A nanobody against acyl carrier protein, mutation by mutation

Our target is the acyl carrier protein of the yeast Nakaseomyces, from a family that carries growing acyl chains during fatty acid synthesis. The site is mostly helical and strongly acidic, with exposed hydrophobic side chains at Phe53, Leu77, Val80 and Val84.

Here is the target sequence: MFSRLVPRLATRALIPSTVIARPMLVTPMLMRQYSVKSKDEISQKLIEVVKNFVKGESSQNVTADSKFHKDLGLDSLDTVELIVSIEEEFDTEIPDDVADRLTSIRETIDYLASQKN

And here is the starting binder, a nanobody of 126 residues: QVQLVESGGGLVQPGGSLRLSCAASGSDISLSNNGWYRQAPGKQRELVAHIVSSRRIIYADSVKGRFTISRDNAKNTVYLQMNSLKPEDTAVYYCNERRFPRGPGGGYGGLAHESWGQGTQVTVSS

This is the structural model for those sequences.
């Protein structure tokens, strides 16, 4: 789909833009974008997603080490719904076998960070 | 206003099958979390099966491999196919809908809401 051009076809740019494909050129920019999603940024974003999910009584207990059931009071249905919300916020898919094992924010941060690169 | 109406309960022999139906009105089941709970006499209500966010399915360990939850979006109806029924499956079965309000961008904007049906009796006895 990202066909290139050399002056035709209208939309233009490049790409990878611009100057080339530089996958290579794109690589440095991707690395910078990727480092913007550092483990600290993943943690901050995930905590906010979970706070919005549990609003009310449990939101004061949301830290990077919070456990979904023990600390946040989520039952298994709530936890699966939370995982779906996380997938949407991070634009990713968490395999079922991983989702079944995630029991805390820390584990989820570690998983999401391991999916970088 | 969400209304859930169960049907399909009854008396069946051990090893038999039943199919429960839950017709929903006031909500679109393709956008909701719908499922089944059950309550035996003297016990707390327990989760049996639930569809979460239209694609993930949870089953209680005691029913895995024997029960199947499904839905028909055109009829706005959720089903529970119960096979290889055992006396311990005897209970009142309740249809449930749990919704989490969503804000812009797909996040949540409030507390979950639940709706329940009135229940249908399933009795497994020889």

We number each chain sequentially, without an antibody scheme. Every structure and every effect on binding you will see is a computer prediction, and none is a measurement.

At the start, the binder's CDR2 covers the target's Leu77, Val80 and Val84, its CDR3 reaches Phe53, and arginines from both loops pair with acidic side chains. We compare each variant with the incumbent, the best design so far.

We begin with L31E+P101Y+G110P, predicted to be a far better binder than the starting design. Binder positions 31 and 101 have no steady target contact before or after. In CDR3, Pro110 now rests against the target's Lys55, where glycine made no lasting contact. CDR2 also resettles, gaining packing on the target's Val84 and Ser76, while a few contacts go, including a hydrogen bond to Glu81. Proline may stiffen the loop usefully, but we cannot divide the credit among three simultaneous mutations. This variant becomes the incumbent.

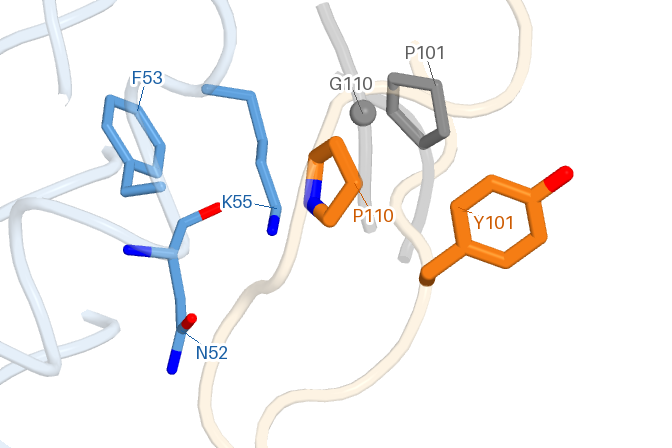
G110P and P101Y near the target's Asn52, Phe53 and Lys55, with old side chains in gray, new ones in orange and target residues in blue. Here and below, any dashes link polar atoms that lie close in one sampled model; the text goes by what most predictions agree on, which may be fewer bonds.

Next is F100H, and predicted binding improves. The binder's Phe100, in CDR3, lies against the target's Phe53 and Glu81. Histidine keeps both contacts and adds a hydrogen bond to Glu81, although a couple of contacts elsewhere disappear. A ring that can donate a hydrogen bond plausibly suits a spot with one aromatic and one acidic neighbor. We carry His100 forward.

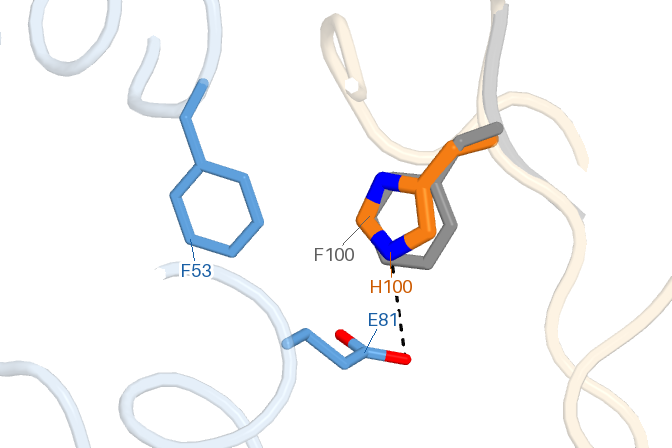
F100H beside the target's Phe53 and Glu81.

Introduced into the incumbent, H113W leaves computed binding about the same. Neither histidine nor tryptophan at this CDR3 position touches the target steadily, so the larger ring apparently has nothing to work with. The incumbent stays.

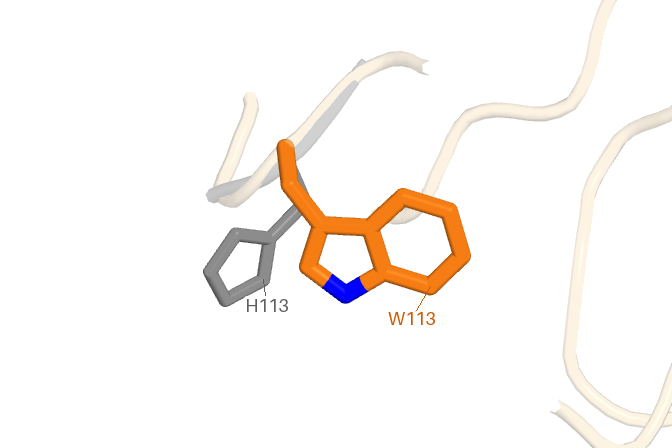
H113W, with no target residue close enough to be drawn.

With V52Y+G107N, the modelled grip on the target loosens greatly. In CDR2, Tyr52 meets the same target residues as valine, Val80, Glu81 and Val84. In CDR3, Asn107 makes only glancing contacts, where the glycine backbone hydrogen-bonded to the target's Glu89. The pose shifts, and the binder's Arg55 loses Val84 and its salt bridges to Glu87 and Glu88. Added bulk at either position could be displacing the binder, and we keep neither mutation.

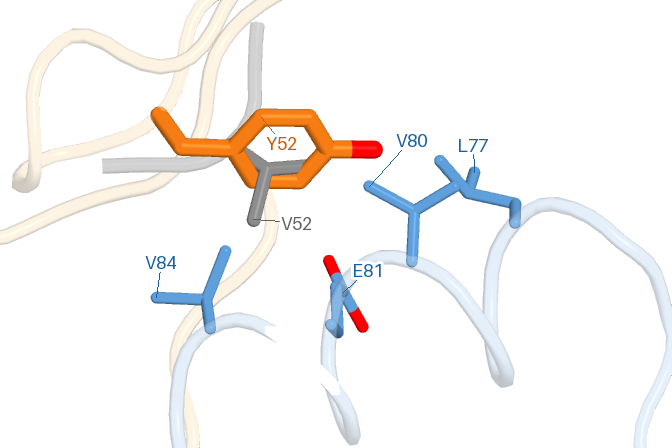
V52Y with the target's Leu77, Val80, Glu81 and Val84.

R56N is predicted to be unfavorable for binding. The binder's Arg56, in CDR2, lies across the target's Val80 and Val84, forms salt bridges with Glu87 and Asp96, and hydrogen-bonds to the backbone of Ile94. Asparagine retains only the Val84 contact. Arginine's length and charge seem to matter here, letting it cross a hydrophobic patch and reach the acids beyond. Arg56 stays.

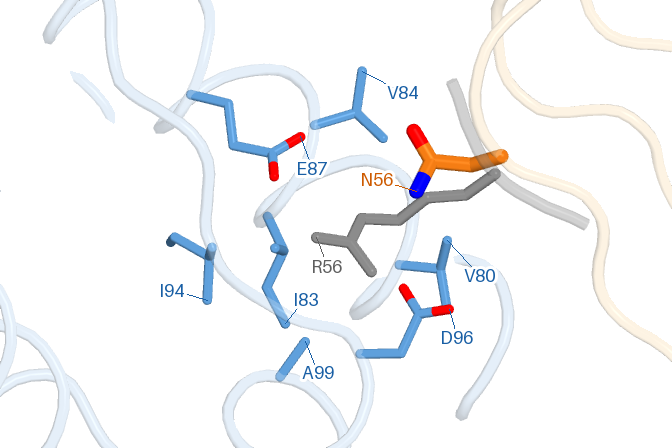
R56N among the target's Val80, Val84, Glu87, Ile94 and Asp96.

The S53K+R98Y variant is computed to be a far worse binder than the incumbent. In CDR2, Lys53 gains a salt bridge to the target's Glu88, where serine only grazed Val84. In CDR3, Arg98 had packed on the target's Leu77 and paired with Asp78 and Glu81, whereas tyrosine keeps just packing and a hydrogen bond with Glu81. The pose moves, and the binder's Asn33 and His100 both lose their hydrogen bonds to Glu81. Removing the charge at 98 is a likely cause, though it is not tested alone. We discard the pair.

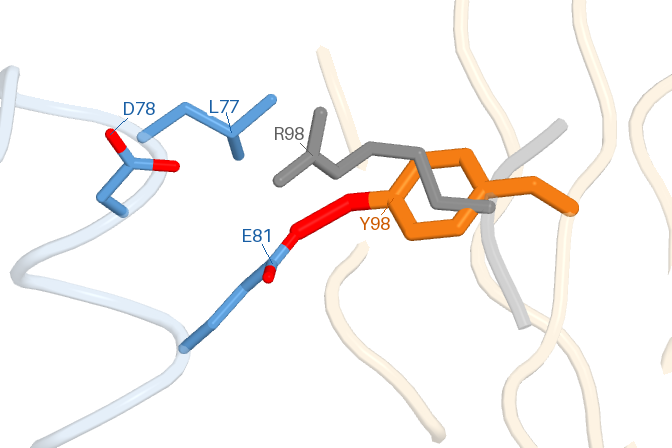
R98Y next to the target's Leu77, Asp78 and Glu81.

For V52L+G106E+L111Y, predicted binding worsens sharply. The variant has no reliable placement on the target, so we have only the old contacts to go on. The binder's Val52 sat against the target's Val80, Glu81 and Val84, while in CDR3 Gly106 skimmed Glu88 and Glu89, and Leu111 skimmed Lys55. Leucine might crowd the helix, or the new glutamate might be repelled by its acidic neighbors. The incumbent stands.

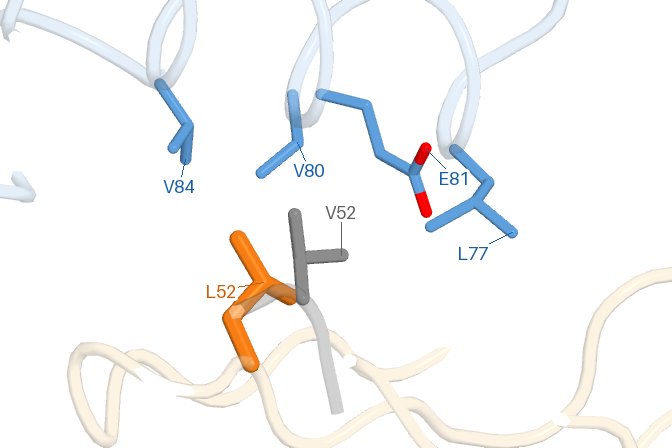
V52L with the target's Leu77, Val80, Glu81 and Val84.

Built into the incumbent, R55K+R98K+P110M is expected to loosen binding. The binder's Arg55 packed on the target's Val84 and paired with Glu87 and Glu88, but lysine holds no steady contact there. Lys98 keeps the salt bridges to Asp78 and Glu81, though it leaves Leu77. Met110 still touches the target's Lys55 and adds a backbone hydrogen bond to Asn52. The clearest loss is at binder position 55, suggesting that charge alone cannot replace arginine's reach and broad guanidinium group. None of the three is kept.

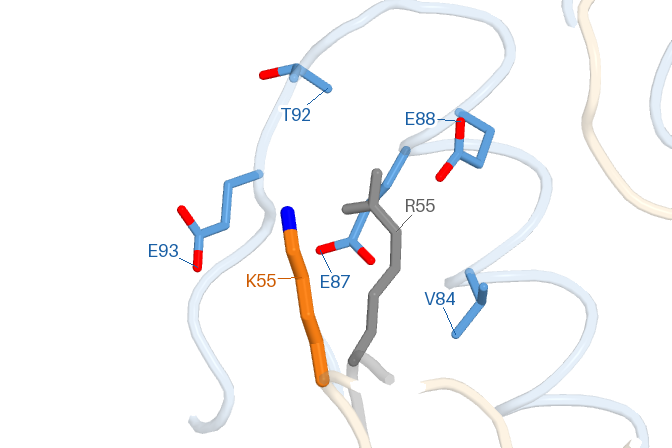
R55K near the target's Val84, Glu87 and Glu88.

The predicted grip of the G106Y variant neither tightens nor loosens appreciably. Like glycine, the binder's Tyr106 only brushes the target's Glu88 and Glu89. There seems to be room for a ring here but little for it to gain, and we stay with glycine.

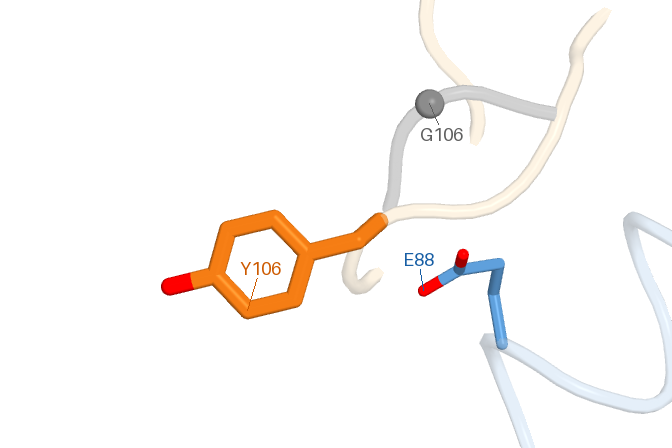
G106Y near the target's Glu88.

I51L+G103T is favorable for modelled binding. Binder position 51, in CDR2, makes no steady target contact with either side chain. In CDR3, Thr103 forms a hydrogen bond to the target's Glu89, which glycine lacked, and the binder's Tyr108 picks up packing on Val84. A small hydroxyl side chain is a natural partner for a carboxylate, although Leu51 could contribute indirectly. This variant is our new incumbent.

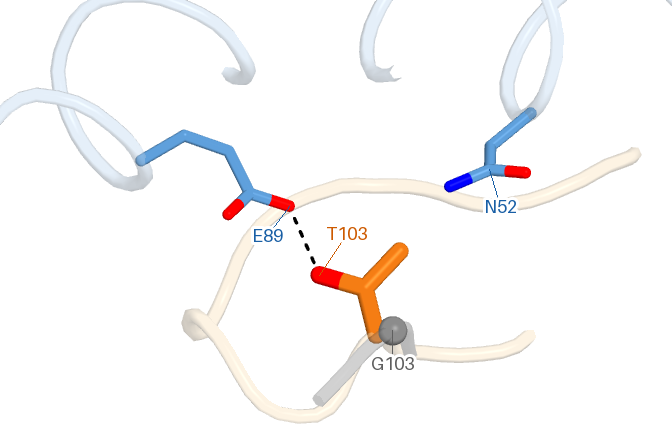
G103T with the target's Asn52 and Glu89.

V52L+Y108P gives a far worse predicted binder than that incumbent. The binder's Leu52 trades the target's Val84 for Leu77. In CDR3, Tyr108 spanned the target's Phe53, Glu81, Val84 and Ser85; proline keeps the last three and the backbone hydrogen bond to Ser85, but gives up Phe53. The binder's Arg55 also loses Val84 and both salt bridges. Either mutation could be responsible, and neither goes forward.

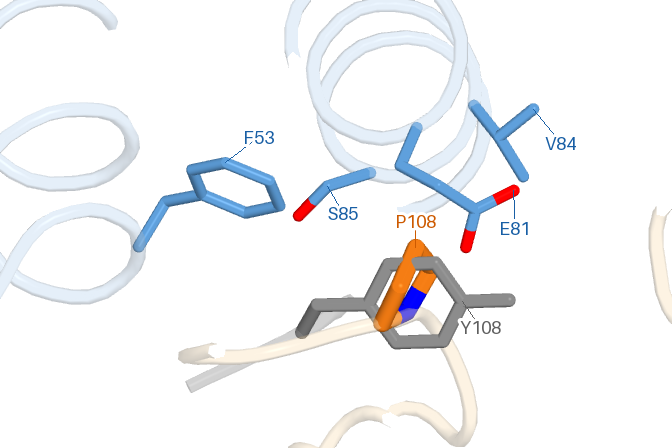
Y108P facing the target's Phe53, Glu81, Val84 and Ser85.

Now take H100F+G106S, for which computed binding worsens. The binder's Phe100 still packs on the target's Phe53 and Glu81 but cannot supply histidine's hydrogen bond. Ser106 merely skims Glu88 and Glu89, and the bond from the binder's Thr103 to Glu89 disappears. This agrees with the earlier gain from F100H alone, though serine may share the blame. We keep the incumbent.

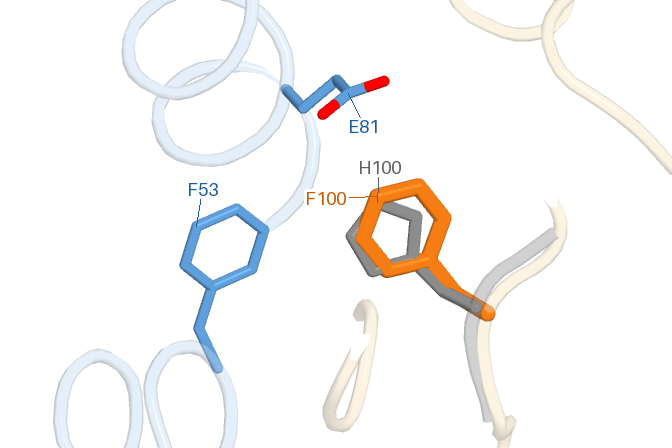
H100F beside the target's Phe53 and Glu81, with the old binder laid onto the new pose.

Placed in the incumbent by itself, Y108I weakens predicted binding. Isoleucine retains the target's Phe53, Val84 and Ser85, including the backbone hydrogen bond, but loses Glu81. A new salt bridge from the binder's Arg102 to Glu88 does not compensate. Tyrosine's broad ring probably covers this surface more fully than either isoleucine or proline, and it stays.

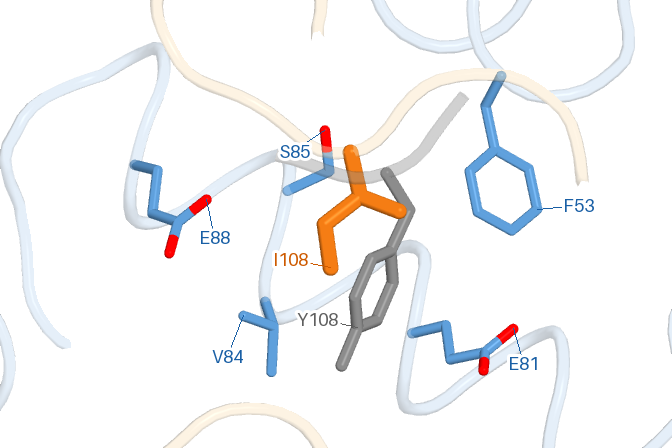
Y108I among the target's Phe53, Glu81, Val84, Ser85 and Glu88.

With V52F+H100K+Y108I, the modelled grip loosens drastically. No dependable pose emerges, so there are no new contacts to explain the result. All three original binder residues touched the target's Glu81, and two also touched Phe53. Y108I was already costly alone, and the other two mutations may compound the damage. We set all three aside.

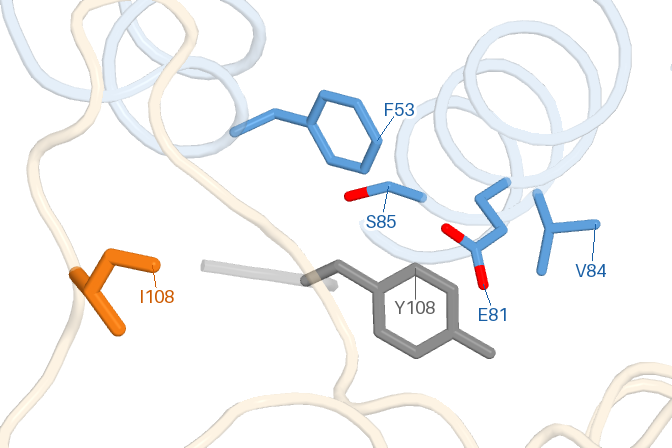
Y108I with the target's Phe53, Glu81, Val84 and Ser85, the variant laid onto the earlier design's pose.

G107H is predicted to be unfavorable for binding. Histidine packs against the target's Glu88 and Glu89, which the binder's glycine only grazed, and Arg102 gains a salt bridge to Glu88. However, the binder's Arg55 loses Val84 and its own bridge to Glu88, and Thr103 loses Glu89. As perhaps with asparagine earlier, a side chain at 107 seems to disturb more useful contacts nearby. Gly107 stays.

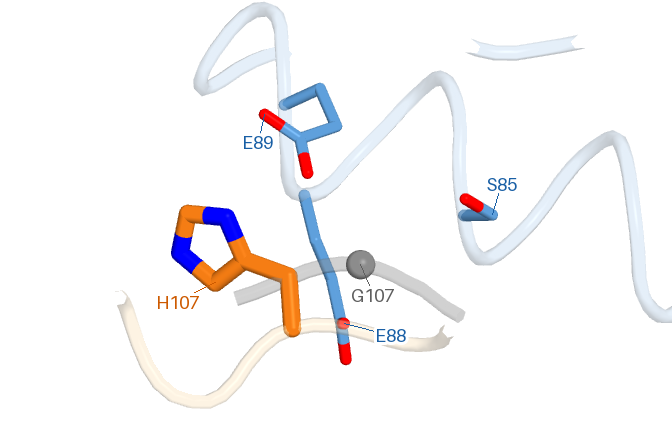
G107H near the target's Ser85, Glu88 and Glu89.

The best design overall is therefore L31E+I51L+F100H+P101Y+G103T+G110P. It is predicted to bind far better than the starting nanobody, with a confidently modelled interface.

Here is its sequence: QVQLVESGGGLVQPGGSLRLSCAASGSDISESNNGWYRQAPGKQRELVAHLVSSRRIIYADSVKGRFTISRDNAKNTVYLQMNSLKPEDTAVYYCNERRHYRTPGGGYGPLAHESWGQGTQVTVSS

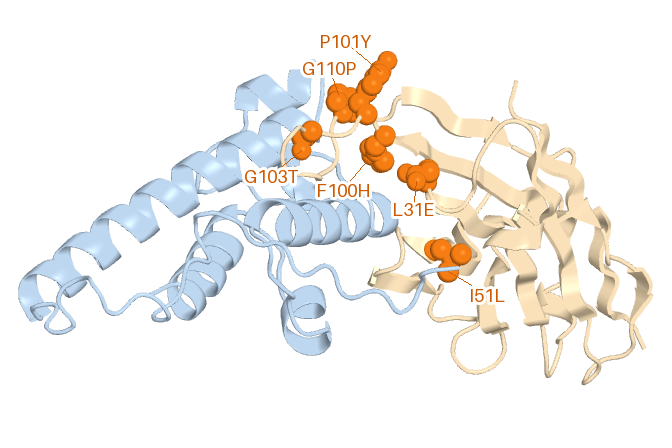
The whole final complex, with the target in pale blue, the binder in pale orange and side chains that differ from the start as orange spheres.

So what does this target want? The predictions favor a binder that covers its hydrophobic patch and engages the surrounding acids. That means arginines at binder positions 55, 56 and 98, reaching the target's Glu87, Glu88, Asp96, Asp78 and Glu81, with the most direct evidence for Arg56. Over the target's Leu77, Val80 and Val84 lie the binder's His50, Ile58 and compact Val52. Against the target's Phe53 and Glu81, the predictions favor a hydrogen-bonding ring at 100 and a broad aromatic at 108, while the binder's Asn33 also bonds to Glu81. At the edges, the binder's Thr103 meets Glu89 and Pro110 meets Lys55, though each arrived with other mutations.

The predictions argue against replacing those arginines, shrinking Tyr108 or adding bulk at 107. Every variant that enlarges Val52 also fares much worse, though that change is never made alone. Large rings at 106 and 113 bring no predicted gain, and a new contact is of little use if it costs the binder its established ones.